Leucine, valine and tyrosine side chains share this binding site with arginines and acidic residues. A binder has to cover the greasy parts while placing its own charges sensibly among the target's. The target is a glutaredoxin family protein from an Actinomycetes bacterium, possibly one domain of it.

Target sequence: MPEAASVVLYSRKSCGLCDAARATILAERRRVRFRFEEVLIDGDDELEHRHGLRVPVVEVNGVEAFEYVVDAALLRSLIG

The starting design is a helical minibinder of 75 residues: SKSRKERFRERKRRLKKFLKRIFEKNYKKFRRVLKKNGVSEKEFEEIAKGLREPETIPDDKLLEYHDIVGLVLSQ

Here is the predicted structure of the unmutated complex.
């Protein structure tokens, strides 16, 4: 049986772009079931090195799909 | 494989391109939201100059511009 899609948002505290990305992702949860996890990079040296200038970053099924802005139509297509 | 310096330069370039693109697409919203948040005309012109010419933004100011764009887009 196919597993539900998995969406991971890498974000930072006090981040307006991250808030906008979260809102778009949560709006899609009203339409289709998928797993969603938000990972804050604050205080984690490795995550800040990897994503600090790049947040928000969104992965779908382990593959990076968006940087800075989430396109709702593309997100919907990636989730199925 | 890219060096750490090359990766950092690439990340800066991508952020700068994004900031400029968003500003150009949303100029009126930037002016309205920043005015609402107490930004003077002189301050707005300084911000706008940086967003139009993002290569002039010092490295230690990039996150400030990220926050500005995020504020505007969240409104």
């Amino acid at each position: 049986m196919p597993e539900a899609a998995s969406v991971v948002l890498y974000s930072r505290k006090s981040c307006g772009l991250c808030d906008a990305a979260r809102a778009t992702i949560l709006a899609e949860r009203r339409r289709v079931r998928f797993r969603f996890e938000e990972v804050l990079i604050d205080g984690d040296d490795e995550l800040e090195h990897r994503h600090g200038l790049r947040v928000p970053v969104v992965e779908v099924n382990g593959v990076e799909a968006f940087e800075y802005v989430v396109d709702a139509a593309l997100l919907r297509s990636l989730i199925g | 494989s890219k060096s750490r310096k090359e990766r950092f330069r690439e990340r800066k370039r991508r952020l700068k391109k994004f900031l400029k693109r968003i500003f150009e697409k949303n100029y009126k919203k930037f002016r309205r939201v920043l005015k609402k948040n107490g930004v003077s005309e002189k301050e707005f012109e300084e911000i706008a100059k940086g967003l139009r010419e993002p290569e002039t933004i010092p490295d230690d100011k990039l996150l400030e511009y990220h926050d500005i764009v995020g504020l505007v887009l969240s409104q």

All structures and outcomes here are computed, with a prediction rather than an experiment deciding each verdict. Each step mutates the current lead, initially the starting design, and is compared with it.

## Step 1: Val69

Mutating valine 69 to arginine makes the modelled interaction much weaker. The binder's Val69, on helix 3, only grazes target Leu17, and the variant cannot be placed with confidence. A long, charged side chain probably fits poorly beside that leucine.

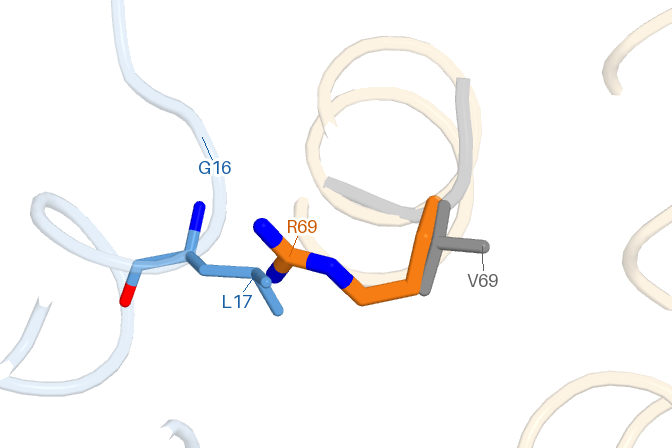
Valine 69 to arginine, overlaid on the earlier design's pose near target Gly16 and Leu17, with the old side chain gray, the new one orange and target residues blue. Here and below, any dashes link polar atoms that lie close in one sampled model; the text follows the consensus of the predictions, so the two can differ.

## Step 2: Leu51

Leucine 51 to phenylalanine is predicted to be harmless, with about the same result. Neither side chain, on helix 2, keeps contact with the target. Elsewhere, the binder gains packing against target Leu53 and Tyr68 but loses some against Leu17. The lead is unchanged.

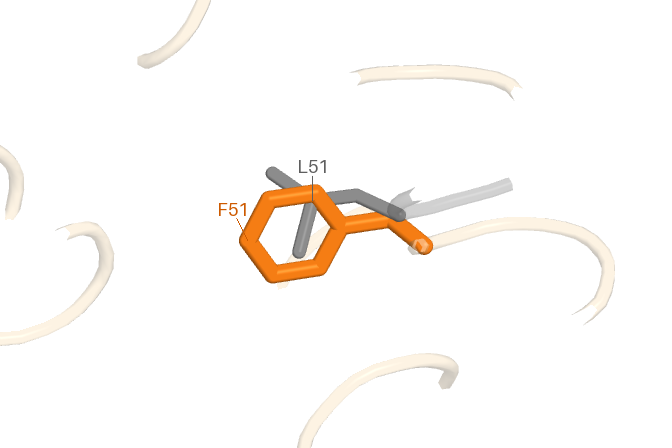
Leucine 51 to phenylalanine, with no target residue near enough to draw.

## Step 3: Arg14 and Leu63

With arginine 14 to histidine and leucine 63 to tryptophan, the modelled interaction gets weaker. On helix 1, a salt bridge to target Glu67 becomes a hydrogen bond. On helix 3, tryptophan packs against target Arg12, Leu53 and Val55, reaching further than leucine, but the binder's His66 loses its hydrogen bond to Arg12. The added packing may not repay these polar losses.

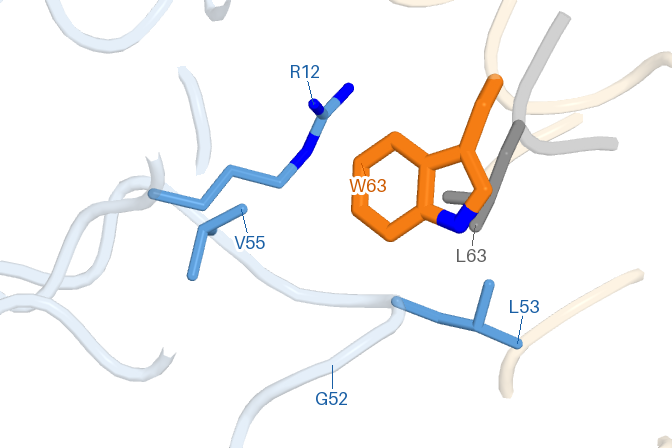
Leucine 63 to tryptophan, with target Arg12, Gly52, Leu53 and Val55.

## Step 4: Leu63 and Ser74

Leucine 63 to phenylalanine, together with serine 74 to glutamate, is predicted to be very harmful. Phenylalanine rests on target Gly52 and Leu53, which leucine hardly reaches. On helix 3, serine just brushes target Gly16, whereas glutamate brings a negative charge near target Asp19. Repulsion is a plausible cause.

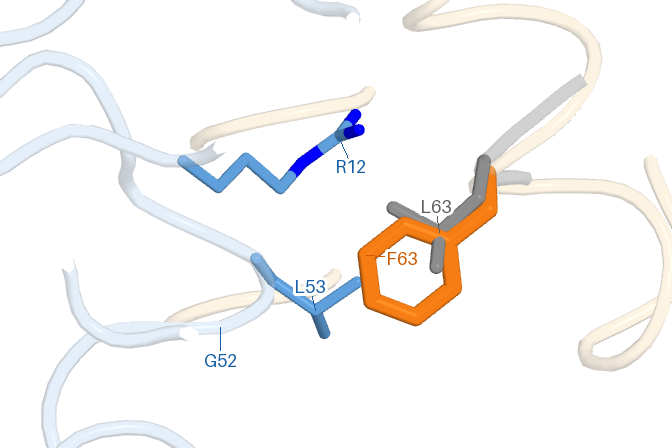
Leucine 63 to phenylalanine, with target Arg12, Gly52 and Leu53.

## Step 5: Leu15 and Ser74

Combining leucine 15 to isoleucine with serine 74 to glutamate greatly weakens the modelled interaction. Isoleucine, on helix 1, keeps the contact with target Tyr68 and adds Leu53. Glutamate packs against target Gly16 but again sits near Asp19. Its recurrence strengthens the case for repulsion, though it is never tested alone.

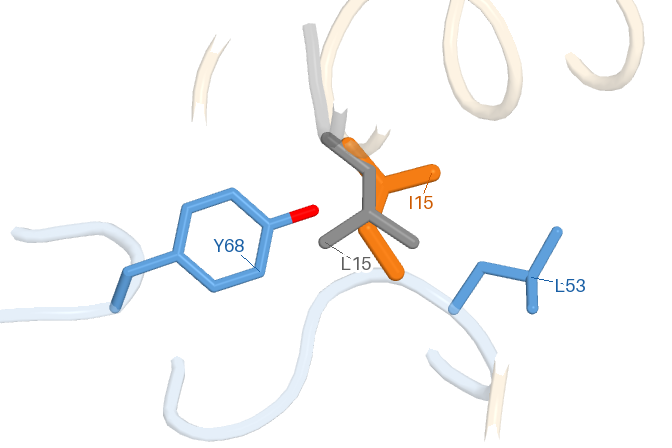
Leucine 15 to isoleucine, with target Leu53 and Tyr68.

## Step 6: Leu63 and Gly70

Leucine 63 to histidine plus glycine 70 to leucine is predicted to do great harm. No reliable pose emerges. The binder's Gly70 lies just within reach of target Gly16 and Leu17, so a leucine may lack room, although the histidine could also contribute.

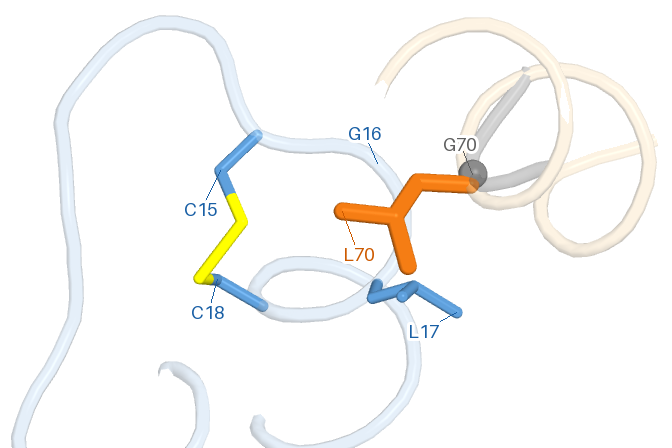
Glycine 70 to leucine, overlaid on the earlier design's pose beside target Cys15, Gly16, Leu17 and Cys18.

## Step 7: Arg14 and Leu15

After arginine 14 to histidine and leucine 15 to glutamate, the modelled interaction is far weaker. The binder's placement becomes uncertain. The pair removes the arginine that bridges to target Glu67 and puts an acid where leucine covers target Tyr68. Burying a charge without a partner is generally costly.

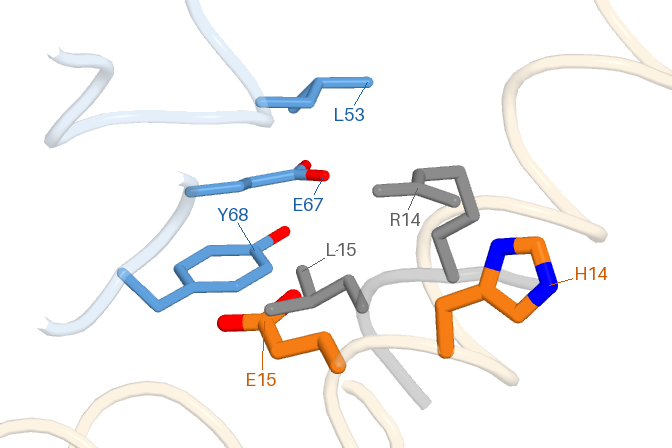
Leucine 15 to glutamate and arginine 14 to histidine, with target Leu53, Glu67 and Tyr68.

## Step 8: Arg11 and Leu15

Arginine 11 to methionine with leucine 15 to glutamate is also predicted to be very harmful. The pose is again unreliable. In the lead, Arg11 on helix 1 hydrogen-bonds to the backbone of target His49 and lies against Arg50, Leu53 and Arg54. Methionine cannot donate that bond, but the glutamate shared with step 7 is an obvious suspect.

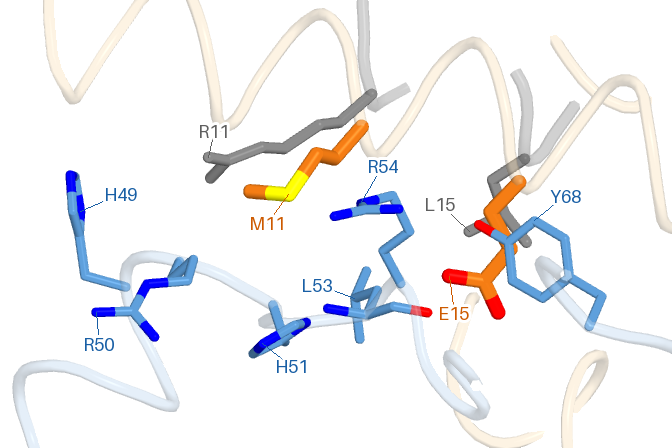
Arginine 11 to methionine and leucine 15 to glutamate, with target His49 through Arg54, except Gly52, and Tyr68.

## Step 9: Arg4 and Phe18

The mutations arginine 4 to phenylalanine and phenylalanine 18 to tyrosine leave the modelled interaction much weaker. No dependable placement results. On helix 1, Arg4 leans on target His49, while Phe18 nestles against target Leu17, Tyr68 and Val69. A hydroxyl may be unwelcome in that greasy patch, but either mutation could be responsible.

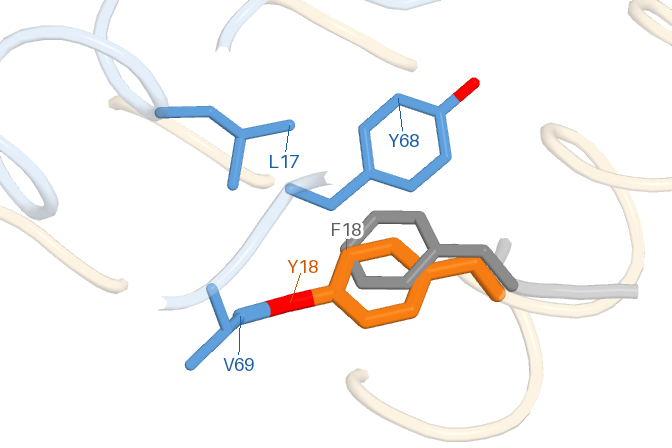
Phenylalanine 18 to tyrosine, with target Leu17, Tyr68 and Val69.

## Step 10: Arg4 and Leu15

Arginine 4 to glutamate and leucine 15 to isoleucine are together predicted to be harmful. Glutamate gives up most of the contact with target His49, while isoleucine again touches target Leu53 and Tyr68. The charge reversal may matter, as may isoleucine's poorer fit to a helix. The starting design remains the lead.

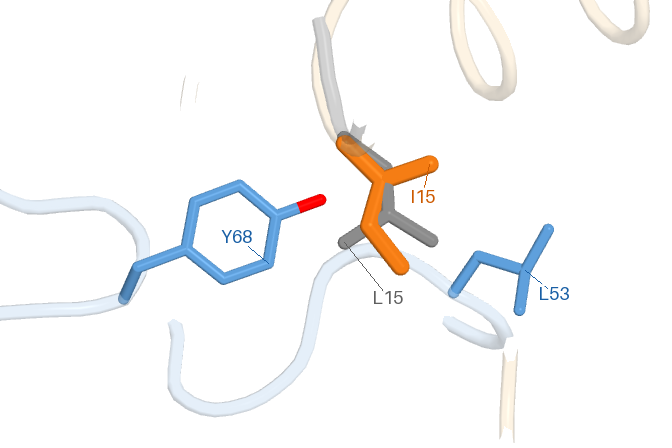
Leucine 15 to isoleucine, beside target Leu53 and Tyr68.

## Step 11: Ile22 and Leu73

With isoleucine 22 to glutamine and leucine 73 to lysine, the modelled interaction gets stronger. Position 22, on helix 1, has no lasting target contact either way. On helix 3, lysine packs against target Leu17 as leucine does, presumably through its hydrocarbon stem. The contacts do not explain the gain. Both mutations enter the current lead.

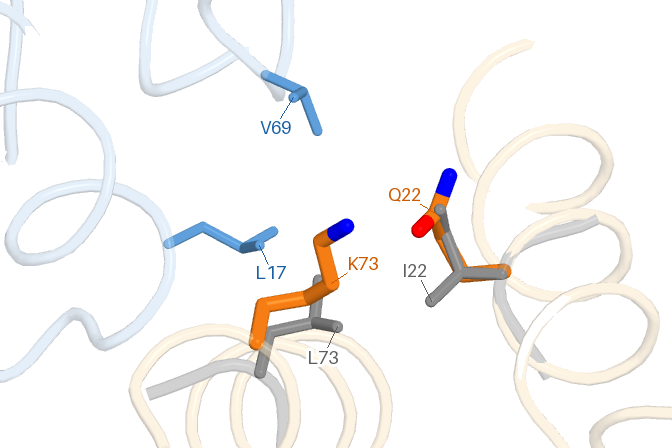
Leucine 73 to lysine and isoleucine 22 to glutamine, with target Leu17 and Val69.

## Step 12: Arg14 and His66

Pairing arginine 14 to leucine with histidine 66 to asparagine is predicted to be severely harmful. The variant has no trustworthy pose. Leucine cannot form the salt bridge to target Glu67. Asparagine may be too short to replace His66, which hydrogen-bonds to target Arg12 and the Val55 backbone while packing against Leu17.

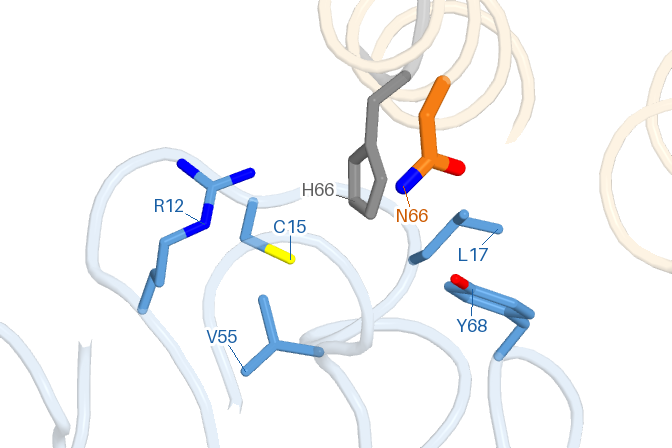
Histidine 66 to asparagine, with target Arg12, Cys15, Leu17, Val55 and Tyr68.

## Step 13: Ser74

Serine 74 to threonine is predicted to be helpful. Serine only skims target Gly16 and Ala20, whereas threonine settles against Gly16. Its extra methyl group probably fills space over the glycine without bringing a charge near target Asp19, as glutamate does. The mutation is carried forward.

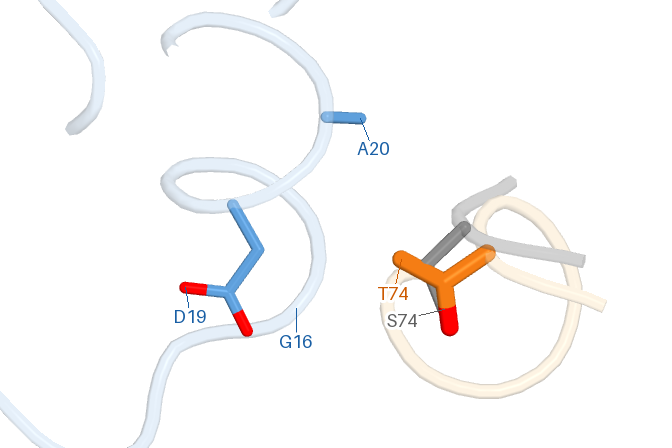
Serine 74 to threonine, with target Gly16, Asp19 and Ala20.

## Step 14: Arg11 and Leu51

Arginine 11 to alanine and leucine 51 to phenylalanine make the modelled interaction stronger. Alanine gives up the backbone hydrogen bond to target His49, but removes a positive charge beside target Arg54 and touches Leu53. The binder's Arg4 gains salt bridges to target Asp45 and Glu46, and its Leu63 now packs against Leu53.

Phe51 still makes no steady contact and was neutral alone in an earlier background, so alanine is the likelier contributor. Both join the current lead.

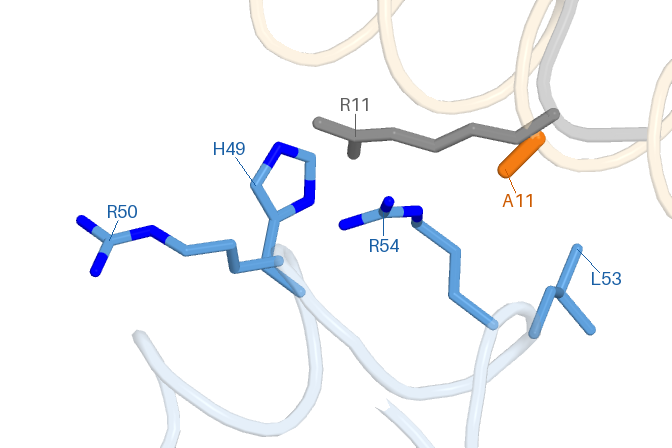
Arginine 11 to alanine, with target His49, Arg50, Leu53 and Arg54.

## Step 15: Ala11 and Asp67

Alanine 11 to methionine with aspartate 67 to alanine weakens the modelled interaction. Methionine extends its packing to target His51 and Arg54. On helix 3, however, the salt bridge from Asp67 to target Arg12 disappears, as does His66's hydrogen bond to it. Losing both probably outweighs the extra packing, and the lead stands.

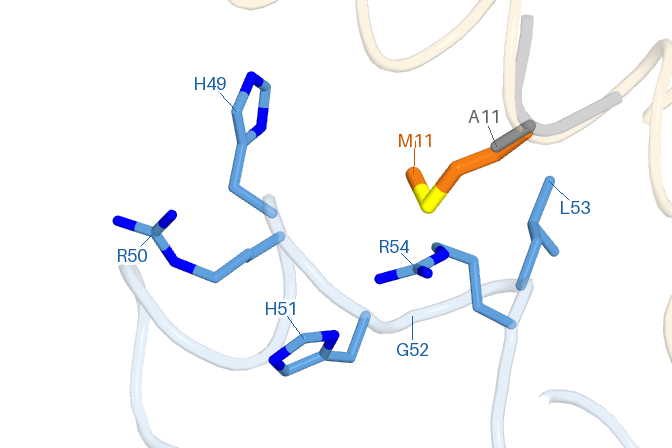
Alanine 11 to methionine, with target residues His49 through Arg54.

## Step 16: Arg14 and His66

Arginine 14 to lysine plus histidine 66 to glutamine is predicted to be very harmful. Lysine keeps the salt bridge to target Glu67. Glutamine keeps both hydrogen bonds and the Leu17 contact, but no longer packs against target Val55 and Tyr68. The histidine ring's shape may matter, although the lysine cannot be cleared.

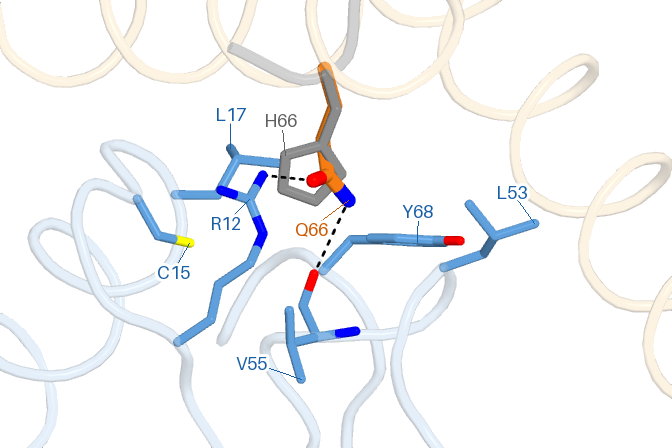
Histidine 66 to glutamine, with target Arg12, Cys15, Leu17, Leu53, Val55 and Tyr68.

## What this target wants

The best design is the lead from step 14, carrying Ala11, Gln22, Phe51, Lys73 and Thr74. Its modelled interaction is far stronger than the starting design's, and its interface is confidently predicted.

Final sequence: SKSRKERFREAKRRLKKFLKRQFEKNYKKFRRVLKKNGVSEKEFEEIAKGFREPETIPDDKLLEYHDIVGLVKTQ

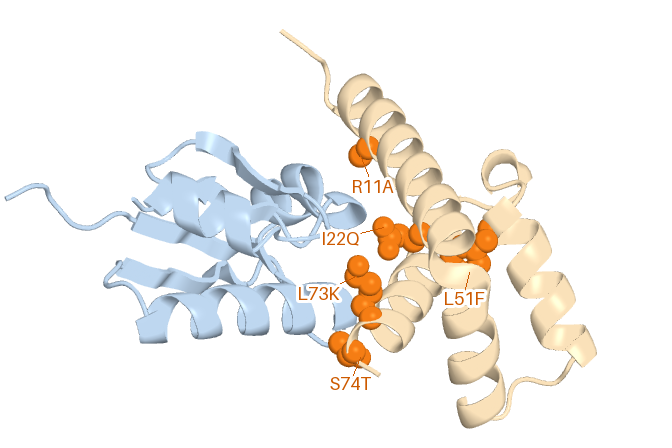
The final complex, with the target pale blue, the binder pale orange and side chains that differ from the start as orange spheres.

The predictions favor nonpolar contacts from helices 1 and 3. The binder's Phe8, Ala11, Leu15 and Leu63 cover target Leu53, while Leu15 and Phe18 cover Tyr68. The binder's Phe18, Val69 and Lys73 meet target Leu17, and a small, neutral threonine at 74 suits Gly16.

Around this core, they favor matched polar partners: binder Arg4 with target Asp45 and Glu46, Arg14 with Glu67, and His66 and Asp67 with Arg12. Histidine at 66 supplies both hydrogen bonds and ring packing.

They argue against arginine at binder position 69 and, less certainly because these mutations come in pairs, against acids at 4, 15 and 74, bulk at 70, tyrosine at 18, and extra packing bought at the expense of the bonds to target Arg12.